The binder covers a patch of 5-amino-6-(5-phosphoribosylamino)uracil reductase from Conexibacter where loops and helices present acidic side chains, several arginines and a glycine-rich stretch of backbone. Every structure and binding outcome here is a computational prediction, and none is measured.

Target: MEFTRLFPSAGVVDTAELLGDLGLGARAHADRPYVVTNFAATVDGRIAIDGRSGGIGDDGDHDLFRRLRTQGDALLVGTGTIAQEEYSRPIRRADLRAIRERIGLEPVPPLVTVTRSGRLPLEIPLFHDPEAHVIVYTTIEMAVPDVPARVEVVRLEEGDRPLLTGALRDLRRARGIRSVLCEGGPALLSGLLHERLVDELFLTVAPLLAGGGSADPMTTGAPLTPPDALELLWALERRGSLYLRYRVR

Starting binder: MDLEALAEKAKRYLFDFDPEELARIIADPEERREFKRNAFRKYGRRYVPGVTPAELDSEDLQDRFYEFLMR

A model of the two together, with the target as the first chain:
Amino acid sequence: MEFTRLFPSAGVVDTAELLGDLGLGARAHADRPYVVTNFAATVDGRIAIDGRSGGIGDDGDHDLFRRLRTQGDALLVGTGTIAQEEYSRPIRRADLRAIRERIGLEPVPPLVTVTRSGRLPLEIPLFHDPEAHVIVYTTIEMAVPDVPARVEVVRLEEGDRPLLTGALRDLRRARGIRSVLCEGGPALLSGLLHERLVDELFLTVAPLLAGGGSADPMTTGAPLTPPDALELLWALERRGSLYLRYRVR
Amino acid sequence: MDLEALAEKAKRYLFDFDPEELARIIADPEERREFKRNAFRKYGRRYVPGVTPAELDSEDLQDRFYEFLMR
């Protein structure tokens, strides 16, 4: 899909070429994967309108979202988000799997999630797909659910590290996962930011004002003190939407 | 509930499938039923204000939504 690039230099770019190989795994840390996040929001910073996530992303956002899934070794998603969005197997299409194989990744990425309660939304399509691979990190004793999907439960030791730091360390050291795409939600992003685990942010800015009221913010929880500084890596435009890529400093 | 409008928003869901996979799903009655349910639940939760669990699980609404989706 063609976008107008505004930064670092003006031009027309094709997302198939731009997102063909981001090289994320080569940027892995010694003890954790490289972590990239992806969100869509209104100009005034809301990720939902009237409690619904629909209507914010456009065709450009959907194209970038789909292509970003070809670039990370694994996906990282909160249990609330996979339930609310009725997640299925992350990649079905043969052409998207071929992109992953070409850059040395597993054709279908594992979906990683974290639970403190041990509860999983087992009724959603993800857990009923025998080609799906789900890795669950927790600190409690938890049975492997009896579902068609391949589910692994990894219990982390209490008191060793914060839960997300421990999960990412296990992914990197025990599982050879060098890069992770985080698809939300707001609580998971807040946790990652507070543990200083985010390397890049992809943000679609929809040309909408949602206003105040009950609209959901991109992150929840306590504020960052001080705020994290970002470096702009690129800015793309299509039909009034902006598609931003930031590095977290 | 405006099922035609909802189905129009849901046409992008079809792009998540290989054409061969989608054709197989449509041809098999059990896979088609599960596809209708999954698509309607996903887009109903995303776009329909105040939608209830009973509405999301209604086979009548799922079937009517599917007829618009596959036009």
């Amino acid at each position: 899909m063609e976008f107008t690039r505004l930064f670092p230099s003006a031009g027309v770019v094709d997302t198939a070429e731009l997102l063909g190989d981001l090289g994320l795994g080569a940027r892995a840390h010694a003890d954790r994967p490289y972590v990239v996040t992806n969100f869509a929001a209104t100009v005034d910073g809301r990720i939902a309108i009237d409690g619904r996530s629909g209507g914010i992303g456009d065709d450009g956002d959907h194209d970038l979202f789909r292509r970003l899934r070809t670039q990370g070794d694994a996906l990282l998603v909160g249990t609330g988000t996979i339930a609310q969005e009725e997640y299925s197997r992350p990649i079905r299409r043969a052409d998207l799997r071929a992109i992953r194989e070409r850059i040395g990744l597993e054709p279908v990425p594992p979906l990683v999630t974290v639970t403190r309660s041990g509860r999983l939304p087992l009724e959603i399509p993800l857990f009923h797909d025998p080609e799906a691979h789900v890795i669950v990190y927790t600190t409690i004793e938890m049975a492997v659910p009896d579902v068609p999907a391949r589910v692994e439960v990894v219990r982390l030791e209490e008191g060793d590290r914060p839960l997300l730091t421990g999960a990412l360390r296990d992914l990197r050291r025990a599982r050879g996962i060098r890069s992770v795409l985080c698809e939300g939600g707001p609580a998971l992003l807040s946790g990652l930011l507070h543990e200083r685990l985010v390397d890049e942010l992809f943000l679609t800015v929809a040309p909408l004002l949602a206003g105040g009221g009950s609209a959901d913010p991109m992150t929840t929880g306590a504020p960052l003190t001080p705020p994290d500084a970002l470096e702009l890596l690129w800015a793309l435009e299509r039909r009034g939407s902006l598609y931003l890529r930031y590095r977290v400093r | 509930m405006d099922l035609e409008a909802l189905a129009e928003k849901a046409k992008r869901y079809l792009f998540d499938f290989d054409p061969e996979e989608l054709a197989r799903i449509i041809a098999d009655p059990e896979e088609r039923r599960e596809f209708k349910r999954n698509a309607f639940r996903k887009y109903g939760r995303r776009y329909v204000p105040g939608v209830t669990p009973a509405e999301l699980d209604s086979e009548d609404l799922q079937d009517r939504f599917y007829e618009f989706l596959m036009r």

Binder helices 1 and 2 and their connecting loop face target H62, R66, R89, R92 and R93. Helix 3 runs past target P125, E85, E86 and G54. The starting binder serves as the current lead.

The first design is N38T/R45M/V48R. Binder N38 rests on target P125, R45 hydrogen-bonds to the Q84 backbone and pairs with E86, and V48 grazes R52. The mutations are expected to reduce affinity. No reliable binding mode emerges, possibly in part because methionine cannot keep the salt bridge.

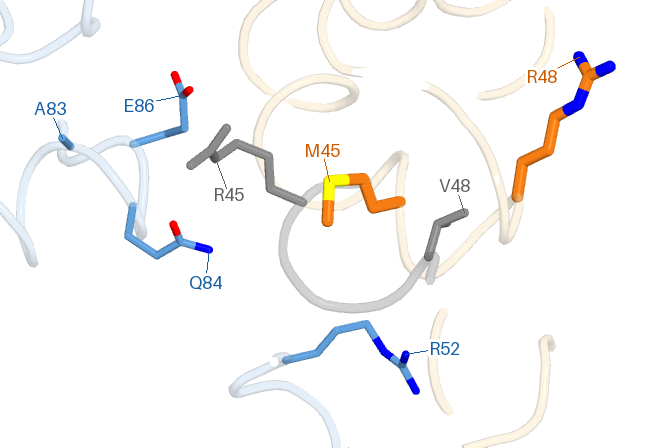
R45M/V48R overlaid on the earlier pose, with old side chains gray, new ones orange, and target R52, A83, Q84 and E86 blue. These views use one predicted model apiece and draw its polar contacts as dashes; only those that persist from model to model count as bonds in the text.

K42T/R46A replaces a lysine that binds the backbone of target E85 and an arginine that pairs with its carboxylate. This design is inferior by the score. Its placement is uncertain, and the loss of positive charge beside the target glutamates is a plausible cause.

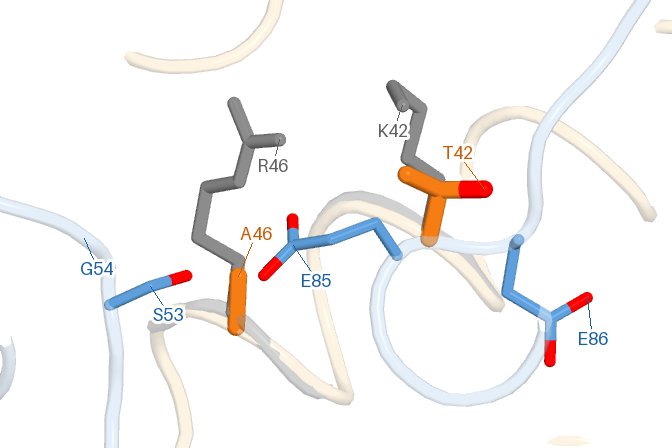
K42T/R46A overlaid on the earlier pose, near target G54, E85 and E86.

In R41K/R45F/R46K, the outgoing arginines form salt bridges with target E86 (binder R41 and R45) and E85 (binder R46). The modelled interface deteriorates, leaving no dependable pose. Both lysines preserve charge, so suspicion falls on the phenylalanine, although its effect is not isolated.

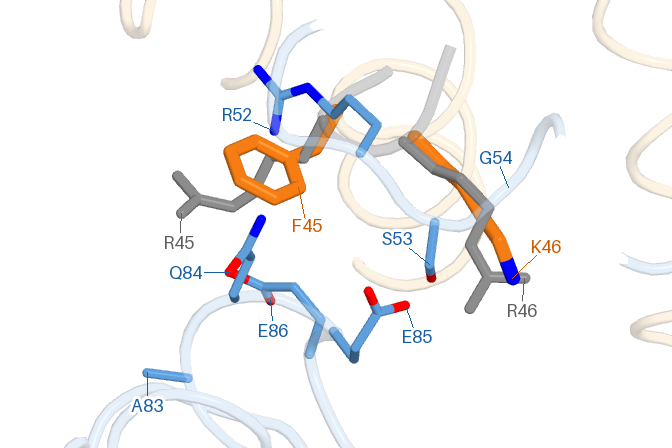
R45F/R46K beside target G54, Q84, E85 and E86.

R12F/K42N/R46E alters binder R12, which lies against target H62, along with K42 and R46, both partners of target E85. The combination is expected to hurt. The new contacts are unresolved, but a glutamate at 46 would probably repel E85.

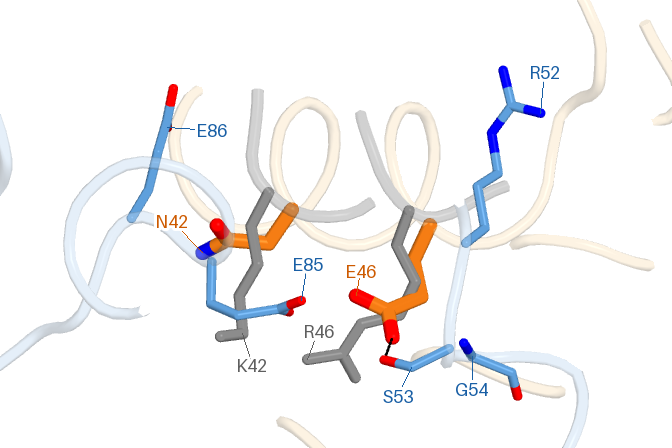
K42N/R46E with target G54, E85 and E86.

Next, N38Q/R45T changes the binder's contact with target P125 and its link to Q84 and E86. Predicted affinity falls, and the binder finds no convincing position. Threonine, short and neutral, is unlikely to replace the arginine's salt bridge.

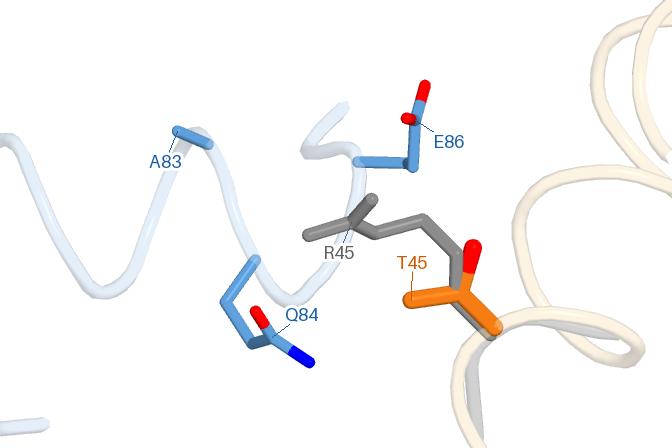
R45T superimposed on the earlier pose, facing target A83, Q84 and E86.

R12L/D16Y/R45T involves binder residues that meet target H62, R66 and E86, respectively. By the score, it is inferior to the current lead, still the starting binder. No trustworthy pose results, perhaps because the D16 and R45 salt bridges are removed together.

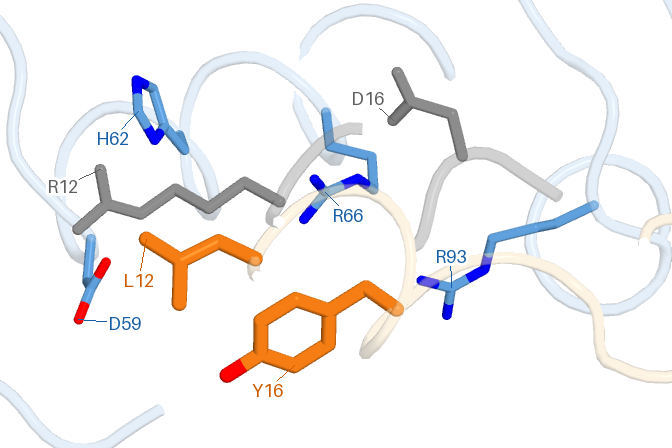
R12L/D16Y on the earlier pose, near target H62, R66 and R93.

F15L/N38H changes binder F15, whose backbone hydrogen-bonds to target R93, and N38, the neighbour of target P125. The modelled interface improves greatly, and this becomes the current lead. L15 keeps the backbone bond, while H38 hydrogen-bonds to target E86 and nestles against I124 and P125. Binder K42 gains a salt bridge with E85, and R45 trades its packing on E86 for a bond to the A83 backbone. The histidine ring may seat helix 3 better by combining polar and nonpolar contacts, though the leucine could also contribute.

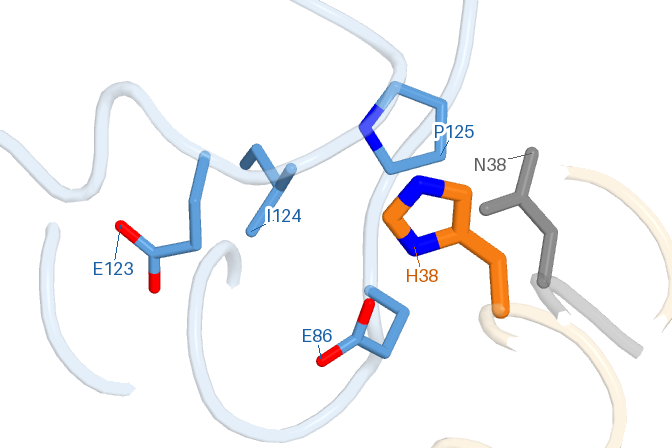
N38H among target E86, E123, I124 and P125.

R12S/F17Q/R41T follows. In the current lead, R12 only brushes target G57, H62 and R66, F17 leans on R92, and R41 pairs with E86. These mutations are expected to reduce affinity sharply. Q17 hydrogen-bonds to R92 and T41 still touches E86, but the salt bridge is gone, and binder D18 and E21 lose packing against R93 and R92. Losing either the charge at 41 or the ring at 17 could be responsible.

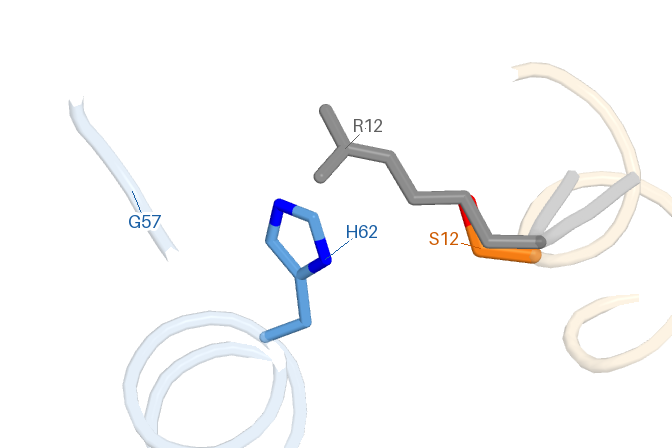
R12S near target G57 and H62.

R41M/Y47L replaces the same partner of target E86, plus a tyrosine that covers target G54 and bonds to R52 through its own backbone. The design is far inferior by the score and cannot be placed with confidence. A second setback with a neutral residue at 41 suggests that charge matters there, but the tyrosine's ring may be missed too.

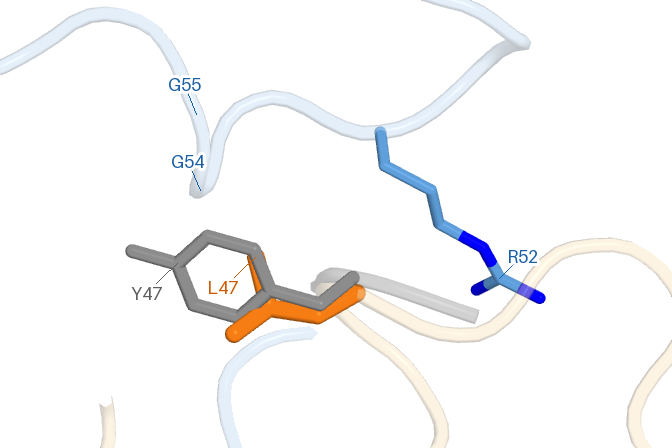
Y47L against target R52, G54 and G55.

With D16Q/V48D, the affected contacts are a salt bridge to target R66 and a glancing touch on R52. The pair is expected to hurt considerably. No clear pose remains. Glutamine lacks the charge that complements R66, and the new aspartate might sit unfavorably near target D50.

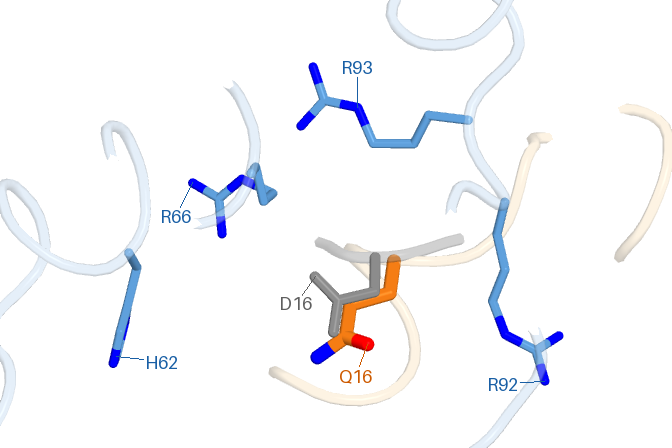
D16Q with target H62, R66, R92 and R93.

R12E/R45A/P49A changes the loosely engaged binder R12, the R45 that bonds to target A83 and E86, and the P49 that rests on target R52. The modelled interface deteriorates markedly. Binder E12 pairs with R66, the A45 backbone bonds to R52, and A49 touches D50. However, the R45 salt bridge disappears and binder K42 loses its bonds to E85, which probably outweighs the gains.

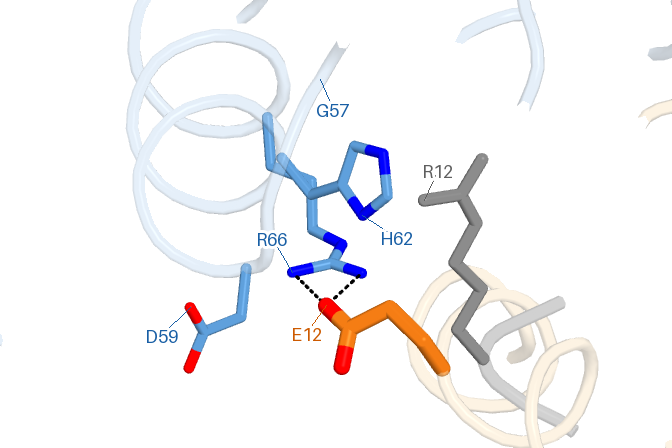
R12E beside target G57, D59, H62 and R66.

In F17Y/R46K/P49K, the original residues contact target R92, G54 and E85, and R52, respectively. This set is expected to enhance affinity and is carried forward. Y17 stays on R92. K46 preserves the arginine's contacts and adds a hydrogen bond to target S53, while K49 lies along R52 and pairs with D50. Binder R45 lets go of the A83 backbone. A firmer hold on the target's D50–G54 loop is a likely explanation.

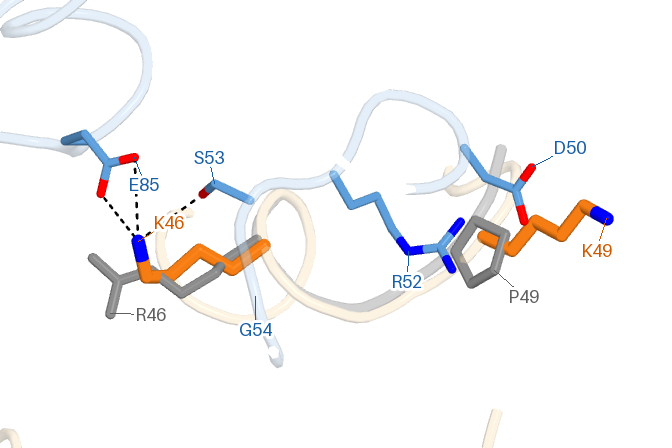
R46K/P49K with target D50, R52, S53, G54 and E85.

R12E/E34F acts on binder R12, now hydrogen-bonded to target H62, and E34, which has no lasting target contact. The result is superior by the score and becomes the current lead. E12 retains the H62 bond and engages target R66 through both charge and backbone. F34 settles against target P125 and H128, while binder H38 loses contact with I124. Charge pairing and added nonpolar contact may both help, and the earlier setback with R12E probably reflects its companion mutations.

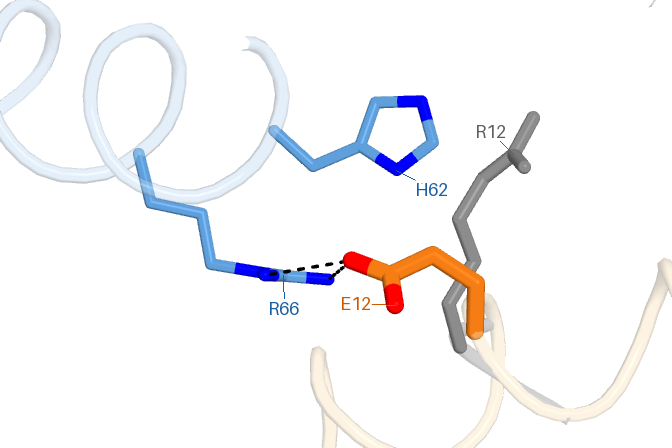
R12E facing target H62 and R66.

A7G/R37K/K42A changes binder A7 and R37, neither steadily at the interface, and K42, which binds the backbone and side chain of target E85. A large drop in affinity is predicted, with no well-defined pose. Losing the lysine is the likeliest cause, though glycine could also loosen helix 1.

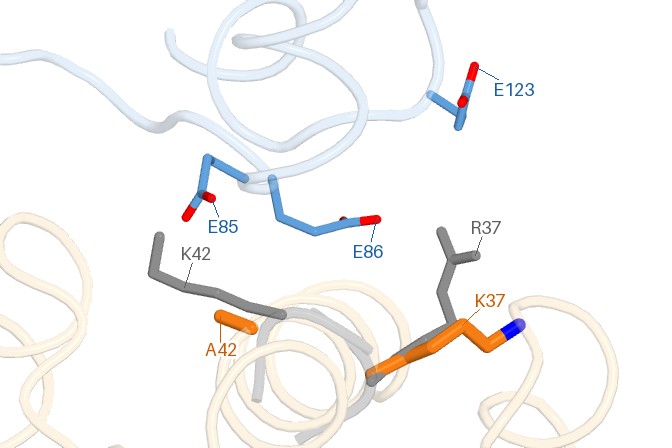
R37K/K42A laid over the earlier pose, near target E85, E86 and E123.

K42A/P53D combines removal of that E85 partner with a change at binder P53, which has no stable target contact. The modelled interface deteriorates severely. A42 scarcely reaches target E85 and E86, and binder K46 loses its backbone bond to G54. D53 makes no steady contact either, which points to K42A, although replacing a proline may alter the fold.

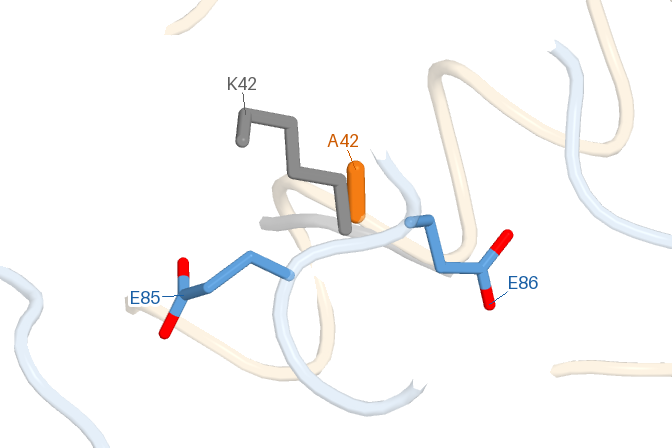
K42A next to target E85 and E86.

The best design overall carries R12E/F15L/F17Y/E34F/N38H/R46K/P49K. It is far superior to the start by the score, and its interface is predicted with confidence.

Final binder: MDLEALAEKAKEYLLDYDPEELARIIADPEERRFFKRHAFRKYGRKYVKGVTPAELDSEDLQDRFYEFLMR

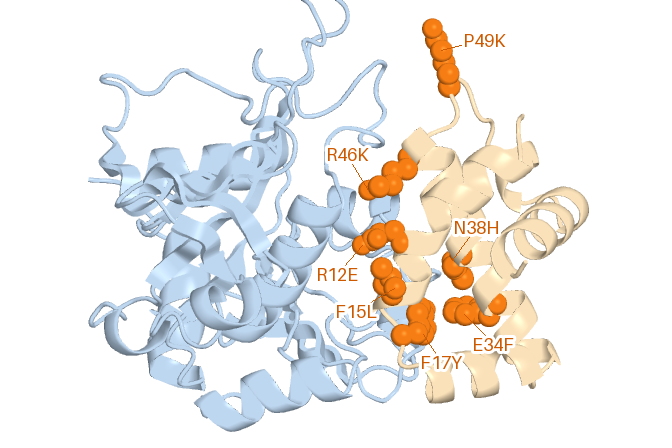
The final complex, with the target pale blue, the binder pale orange and side chains that differ from the start as orange spheres.

The predictions favor a binder with two oppositely charged regions. On helix 3, long basic side chains at 41, 42, 45 and 46 pair with target E85 and E86, and a lysine at 49 reaches D50. In the other region, acidic binder residues at 12 and 16 meet target R66, while binder E21, never varied, pairs with R89 and R92.

Rings complete the favored surface: histidine at 38 between target E86 and P125, phenylalanine at 34 on P125 and H128, an aromatic at 17 on R92, and tyrosine at 47 over G54. Position 15 bonds through its backbone and accommodates leucine.

The changes to avoid are those that remove positive charge at binder 41, 42, 45 or 46, or negative charge at 16, since every design that does so is predicted to bind less well. Because the mutations always come in groups, these preferences for single positions remain inferences.